# Designing a nanobody against a SecDF P1 head subdomain protein

The target is a SecDF P1 head subdomain domain-containing protein from Hyphomicrobiales.

Target sequence: MRLHFALAIGAWIGAATASVFADPLSLSVTKAQATIDPGTGLPVLNLELTPDSRTAFGVWTSDLVGKQITVSIDGIPVISPVVREPIRAGKLQISGDSSMKQLQDWAQRITEGQSKIAVDLKTD

Starting nanobody, numbered sequentially: QVQLQESGGGLVQAGGSLRLSCAASGSSISRSLAGWYRQAPGKQREFVAISLRGSEDYAGSVKGRFTISRDNAKNTVYLQMNSLEPEDTAVYYCNVQKSARQYWGQGTQVTVSA

The two are predicted to dock like this:
């Protein structure tokens, strides 16, 4: 009587993460305001998206959790956050090394339609 | 550059169904945000549906009745419209955002009779 124990070799299917691809997305803004964040005391630029851009950004970010994106003003990268959850609230905050004056200039230019905001997947 | 051509509009009785198609040429739209908007005479264009990478969103007035879908092999976006109401009467436009630029079709008329 021979008993063969076949060891089930668990195949390590390396999770080949399918590359997530998306075209850059242009965002329209209803309100841009440079303020001091009360929690940090640092200058920030707060953006409220139009309803259409809010909806588009929510869908655009829906499968990007854990990915880094770049937010650009006039083609110039200004922040590159990691998406922690889909961004459905239609609000975006730009923080970092920018001075209050730089943020106020951006707020004015964005409000006047002089500056474009775009998001893209970071490819590093 | 992307060119978009809508089709599938027409006259339909209330409670009926239509399927709209948006065929894209010039570039692939498989990675691009695509959606449907509509404009009734004398009103502003309003959002209907959008899709990217299997995620979708809908205007509240069409949820449960309309379904956006894609056939990437045909470079085409669809809008299945069920349980149509007279309030759905409008010109329907396809929109694609590619390379941070928006592209629009010329529109297709949908008319829902009582």
């Amino acid at each position: 009587m021979r008993l063969h124990f076949a060891l089930a070799i668990g195949a390590w299917i390396g999770a080949a993460t399918a590359s997530v691809f998306a075209d850059p997305l242009s965002l329209s803004v209803t309100k841009a305001q440079a303020t001091i964040d009360p929690g940090t005391g640092l200058p920030v630029l707060n953006l409220e998206l139009t309803p259409d851009s809010r909806t588009a950004f929510g869908v655009w970010t829906s499968d990007l959790v854990g990915k880094q994106i770049t937010v650009s003003i006039d083609g110039i990268p200004v922040i590159s956050p990691v998406v922690r959850e889909p961004i459905r609230a239609g609000k975006l905050q730009i923080s970092g090394d920018s001075s209050m004056k730089q943020l106020q200039d951006w707020a004015q230019r964005i409000t006047e339609g002089q500056s474009k905001i775009a998001v893209d997947l970071k490819t590093d | 550059q992307v060119q978009l051509q809508e089709s599938g509009g027409g006259l339909v009785q209330a409670g009926g169904s239509l399927r709209l198609s948006c065929a894209a040429s010039g570039s692939s739209i498989s990675r691009s945000l695509a959606g449907w908007y509509r404009q009734a005479p004398g009103k502003q264009r309003e959002f209907v549906a959008i899709s990217l990478r299997g995620s979708e969103d809908y205007a509240g007035s069409v949820k449960g009745r309309f379904t956006i879908s894609r056939d990437n092999a045909k470079n085409t976006v669809y809008l299945q419209m069920n349980s149509l109401e007279p309030e759905d009467t409008a010109v329907y436009y396809c929109n694609v955002q590619k390379s941070a630029r928006q592209y629009w079709g010329q529109g297709t008329q949908v008319t829902v009779s009582a």

All structures and outcomes here are computed predictions, judged at the interface rather than measured.

## CDR2 and CDR3 position 97

The binder's L52 rests on target W60, and its Q97 on target L25. What do L52I and Q97D do together? They leave the design about level with the starting sequence, our baseline. I52 keeps target W60 and adds V59, while D97 keeps target L25 and hydrogen-bonds to S26. Extra contacts need not bring a gain.

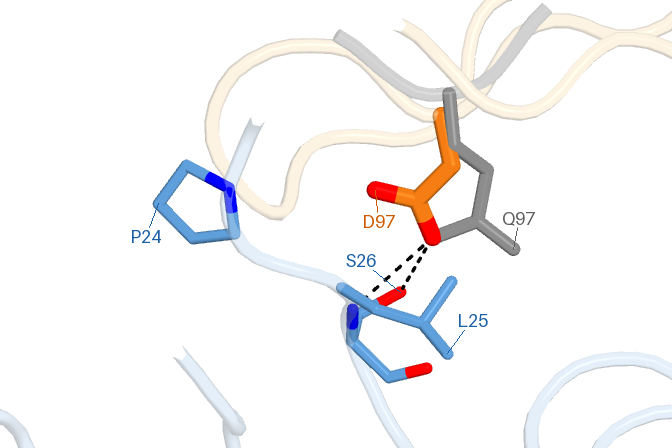
Q97D near target P24, L25 and S26, with the old side chain gray, the new one orange and target residues blue. The close-ups each come from a single predicted structure, whose polar contacts are dashed; the description keeps to bonds found in a majority of the models.

The binder's I50 lies against target T55, A56 and V59. How does I50R fare? It is a poorer predicted binder. The nanobody docks differently, with R50 touching target D52 and hydrogen-bonding to T55. A long, charged side chain probably suits the nonpolar A56 and V59 less well.

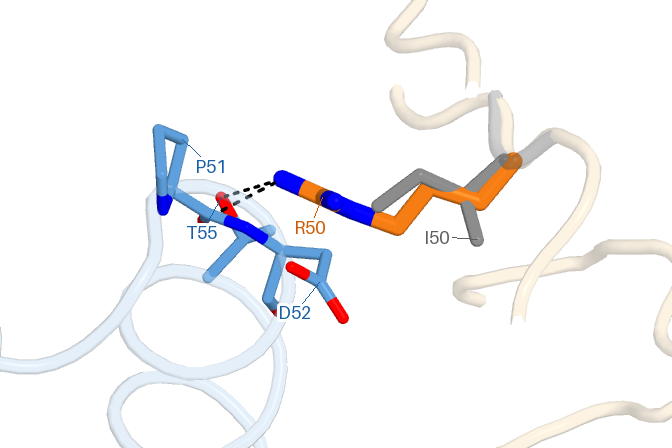
I50R near target D52 and T55, with the old binder overlaid on the new pose.

In CDR2, R53 touches target V20 and forms a salt bridge with D63, while binder S55 hydrogen-bonds to target S62. What about R53Q with S55M? The pair is inferior by the score. Q53 only grazes the target, and M55 lies against target S62 and D63. Losing both polar interactions may explain the decline.

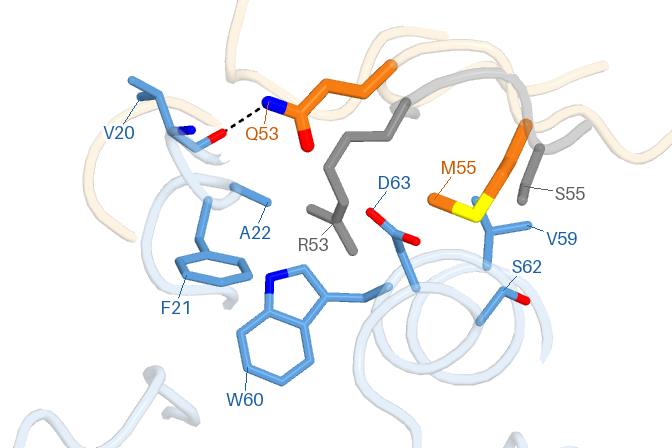
R53Q and S55M near target V20, S62 and D63.

Suppose I50T alters the side chain on target T55, A56 and V59, while R53K alters the partner of target V20 and D63. What follows? This is a far poorer predicted binder, and it cannot be placed reliably on the target. Reduced nonpolar surface at position 50 could contribute, but the mutations are not tested separately.

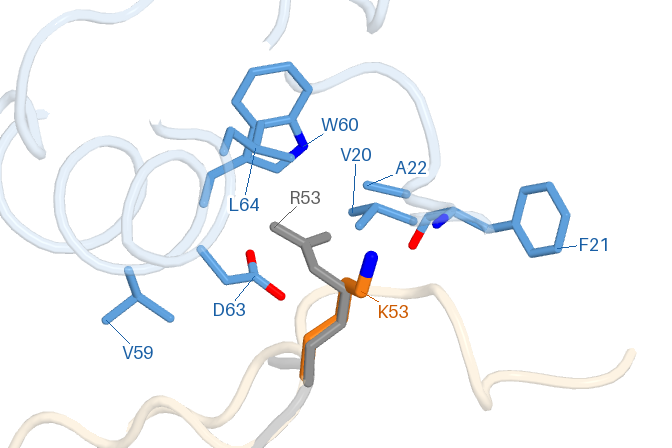
R53K near target V20 and D63, overlaid on the earlier design's pose.

Return to binder L52 on target W60 and binder Q97 on target L25. What happens with L52Y and Q97I? By the score, the result is inferior. The binder sits differently, with Y52 on target T55 and V59, and I97 on target A56, V59 and W60. Either added bulk or lost polarity might drive the rearrangement.

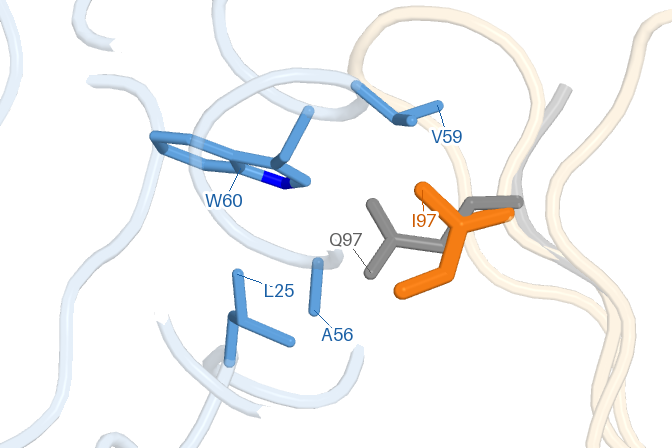
Q97I near target L25, A56, V59 and W60, with the old binder overlaid on the new pose.

Since binder Q97 touches a leucine, target L25, what does Q97L do alone? It makes a poorer predicted binder. L97 scarcely reaches target D23 and L25, and binder S55 loses its hydrogen bond to target S62. A nonpolar neighbor apparently does not make this a site for a nonpolar side chain.

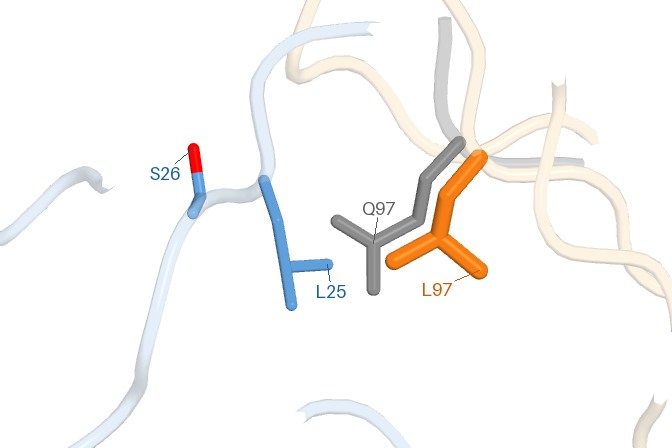
Q97L near target L25 and S26.

What if L52G removes the binder side chain that rests on target W60? This step gives a better predicted binder, and L52G enters the baseline. G52 only brushes target V59, but binder L33 trades V59 for W60, and framework R45 gains a salt bridge with target D52. Glycine's small size or flexibility may let its neighbors settle more favorably.

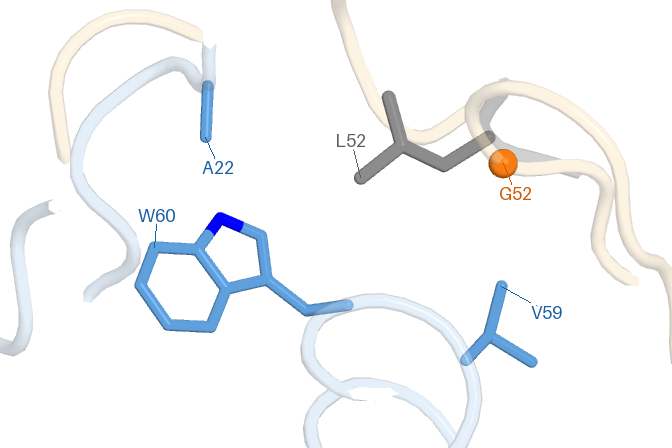
L52G near target A22, V59 and W60.

## Around target P24 and L25

In CDR3, A100 touches target P24 and S26, with a backbone hydrogen bond to P24. Binder S55 hydrogen-bonds to target S62. How do S55T and A100Y compare? Together they are inferior by the score. The new threonine keeps its bond to target S62, and Y100 reaches target A118 and hydrogen-bonds to S26 and D120 instead of P24. These contacts do not readily explain the decline.

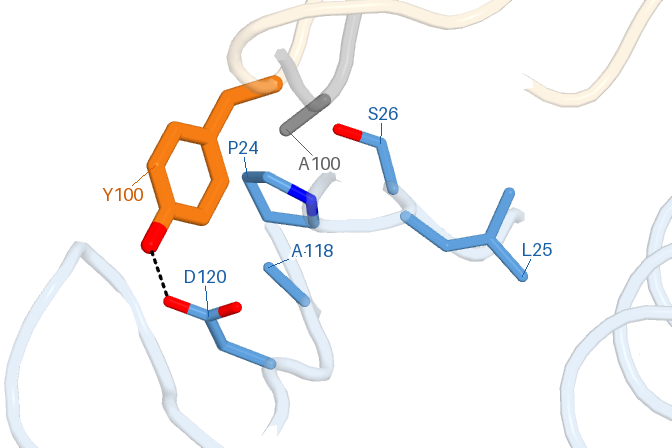
A100Y near target P24, S26, A118 and D120.

In CDR1, R31 leans on target F21. What comes of R31N together with A100L, at the alanine beside target P24 and S26? The design is superior by the score, and both mutations are carried forward. N31 keeps target F21 and makes a backbone hydrogen bond with D23. L100 nestles against target P24, L25 and A118, a nonpolar patch that plausibly suits leucine. The backbone of binder residues 53 to 55 also gains hydrogen bonds to target D63. Neither mutation can take sole credit.

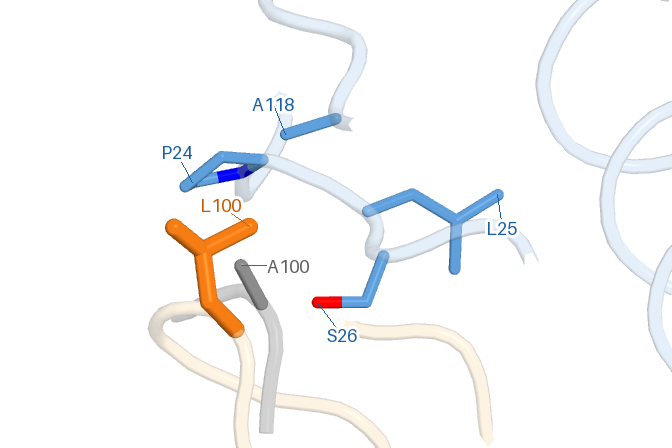
A100L near target P24, L25, S26 and A118.

Binder Q97 still touches target L25, whereas binder R101 has no lasting contact. What do Q97I and R101T bring? They yield a poorer predicted binder. I97 stays on target L25, T101 remains unengaged, and binder L100 loses target A118. This echoes Q97L, although R101T may share responsibility.

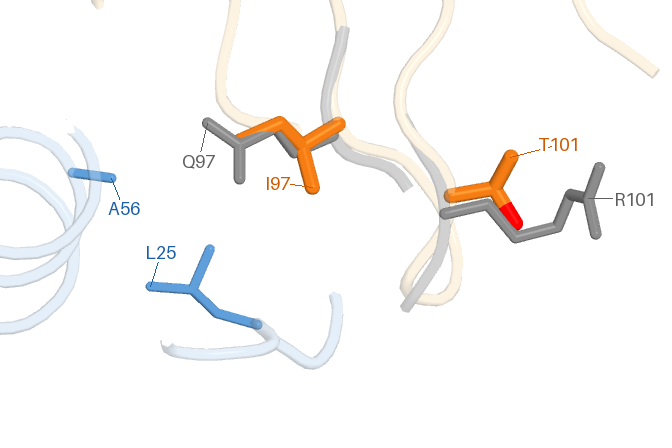
Q97I and R101T, with target L25 and A56.

The binder's L33, in CDR1, sits among target L25, A56 and W60. What is the effect of L33F? The variant is far inferior by the score, and no dependable binding arrangement emerges. Both side chains are nonpolar, so the likely trouble is a rigid ring in a space that fits leucine.

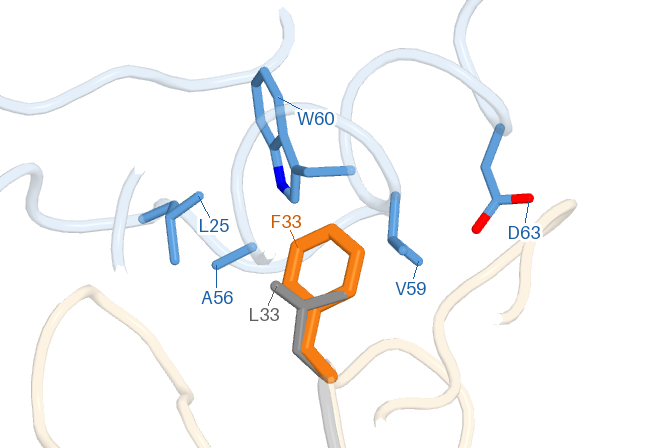
L33F near target L25, A56 and W60, overlaid on the earlier design's pose.

## The CDR2 backbone and CDR3 side chains

Binder R53 and G54 now hydrogen-bond to target D63 through their backbone. What changes with R53Y and G54Y? Predicted binding is about the same, so the baseline stands. Both bonds persist, and Y54 also rests against D63. Backbone contacts can survive side-chain replacement, which probably explains the tolerance.

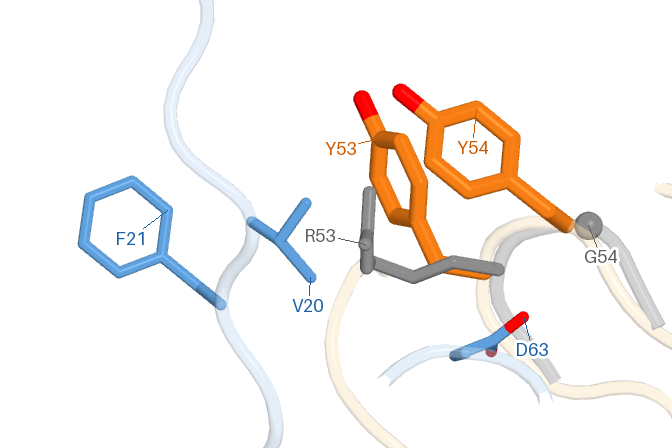
R53Y and G54Y near target V20, F21 and D63.

Binder L100 covers target P24, L25 and A118. Where does L100F lead? It leads to a poorer predicted binder. F100 keeps target P24 and A118 but loses L25. CDR2 loses its backbone bonds to target D63, although binder R53 regains its salt bridge. The ring may shift the nanobody enough to disturb another loop.

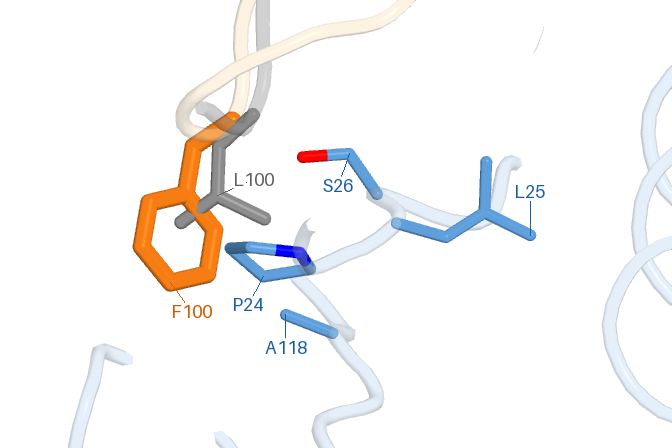
L100F near target P24, L25 and A118.

Binder S55 hydrogen-bonds to target D63, and binder K98 forms a salt bridge with target D23. What should we expect from S55G and K98R? The design is comparable by the score, and neither mutation is kept. Both new residues make only faint contact, and CDR2's backbone bonds to target D63 disappear. New packing may compensate, with binder L33 on target V59 and binder R53 on target A22 and D63.

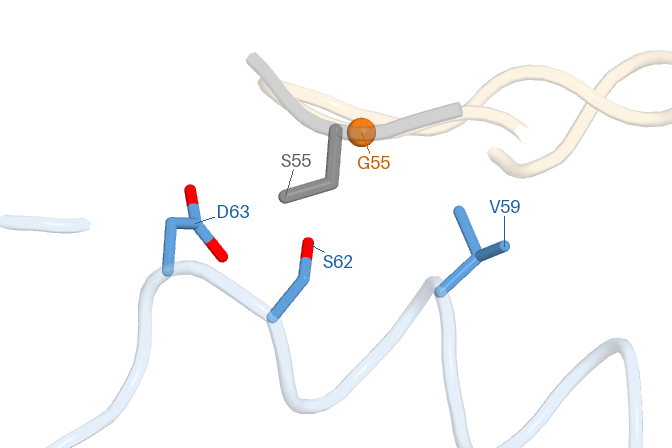
S55G near target V59, S62 and D63.

Further along CDR2, D57 lies against target T55. How does D57P turn out? It is a much poorer predicted binder. P57 touches target T55 and V59, but binder R53 and G54 lose their backbone bonds to target D63, and binder N31 leaves target F21. Proline restricts the backbone and lacks an amide hydrogen, so it may distort this segment.

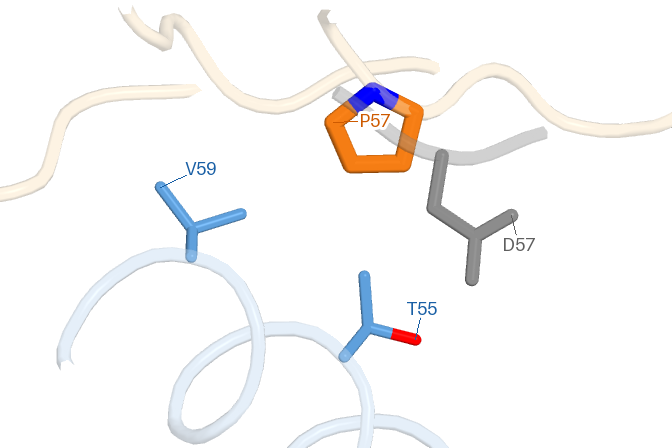
D57P near target T55 and V59.

Next door, binder E56 only skims target V59. What does E56D do? It proves inferior by the score. D56 skims the same residue, so the contacts offer no explanation.

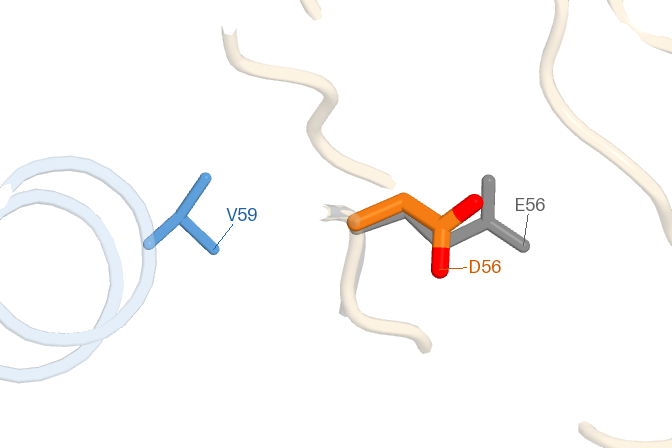
E56D near target V59.

Binder G52 hardly meets target V59 and D63, while binder L100 sits on target P24, L25 and A118. What happens with G52R and L100D? The result is a far poorer predicted binder with no trustworthy placement. Arginine could crowd CDR2, aspartate could put charge on a nonpolar patch, or both.

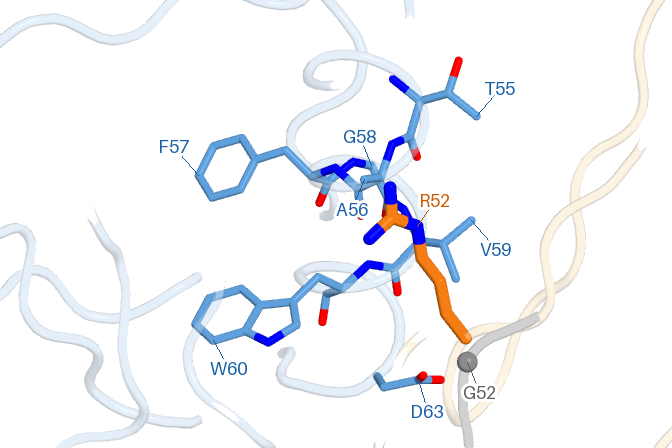
G52R near target V59, W60 and D63, overlaid on the earlier design's pose.

Binder G54 bonds through its backbone to target D63, and binder Q97 touches target L25. What about G54I with Q97K? This step is superior by the score, and both mutations join the baseline. I54 keeps the backbone bond. K97 lies along target L25 and A56 and forms a salt bridge with D52, which also gains a hydrogen bond from framework Y37. Lysine's nonpolar stem and charged tip seem well matched to this site, though its effect is not isolated.

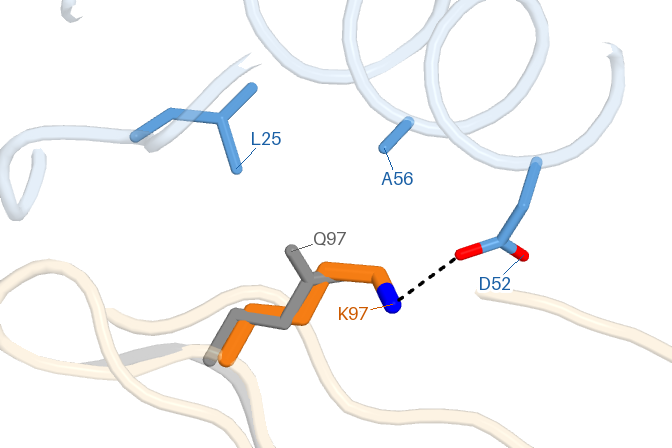
Q97K near target L25, D52 and A56.

Binder I54 meets target D63 through its backbone. What does I54H do? It gives a roughly equivalent predicted binder, so I54 stays. H54 makes the same bond, again suggesting that the backbone matters more here than the side chain.

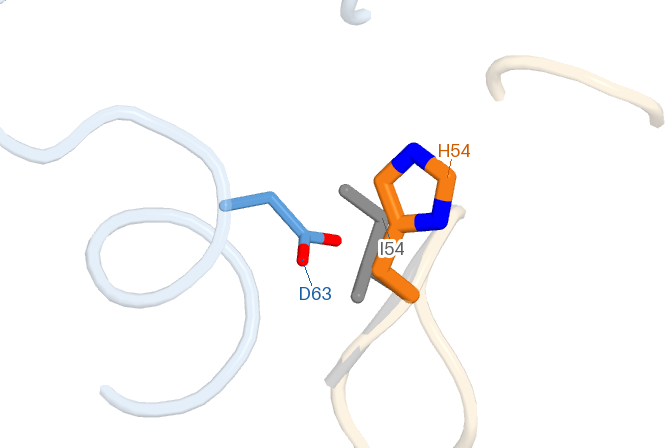
I54H near target D63.

## The whole interface

The best design carries R31N, L52G, G54I, Q97K and A100L. It is a far better predicted binder than the starting nanobody, and its interface is modelled with confidence.

Its sequence: QVQLQESGGGLVQAGGSLRLSCAASGSSISNSLAGWYRQAPGKQREFVAISGRISEDYAGSVKGRFTISRDNAKNTVYLQMNSLEPEDTAVYYCNVKKSLRQYWGQGTQVTVSA

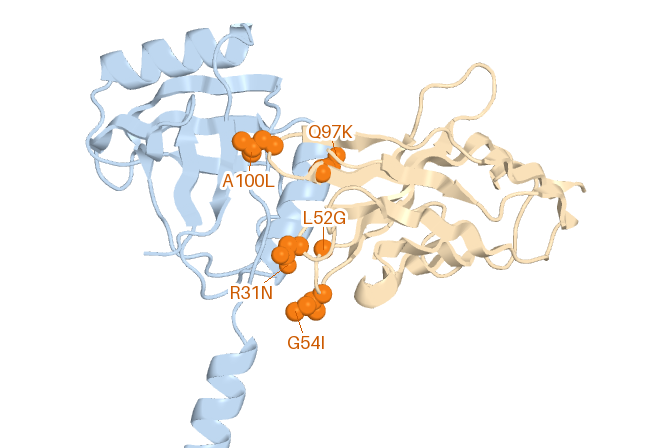
The final complex, with the target pale blue, the binder pale orange and side chains that differ from the start as orange spheres.

What, then, does this target want? The predictions favor medium-sized aliphatic side chains on its nonpolar surfaces: binder L33 on target L25, A56 and W60, binder I50 on target A56 and V59, and binder L100 on target P24, L25 and A118. At binder position 52, they prefer glycine to leucine.

Around that core, the favored design gives the target's aspartates polar partners. Binder K97 and Y37 meet target D52, while binder S32, K98 and the N31 backbone meet target D23. The backbone of binder residues 53 to 55 meets target D63, and positions 53 and 54 tolerate quite different side chains once that arrangement forms.

The predictions disfavor phenylalanine at binder positions 33 and 100, arginine at 50, aspartate at 56, proline at 57 and leucine at 97. Isoleucine at 97, tyrosine or arginine at 52, and tyrosine or aspartate at 100 also look unfavorable, though each appears only alongside another mutation.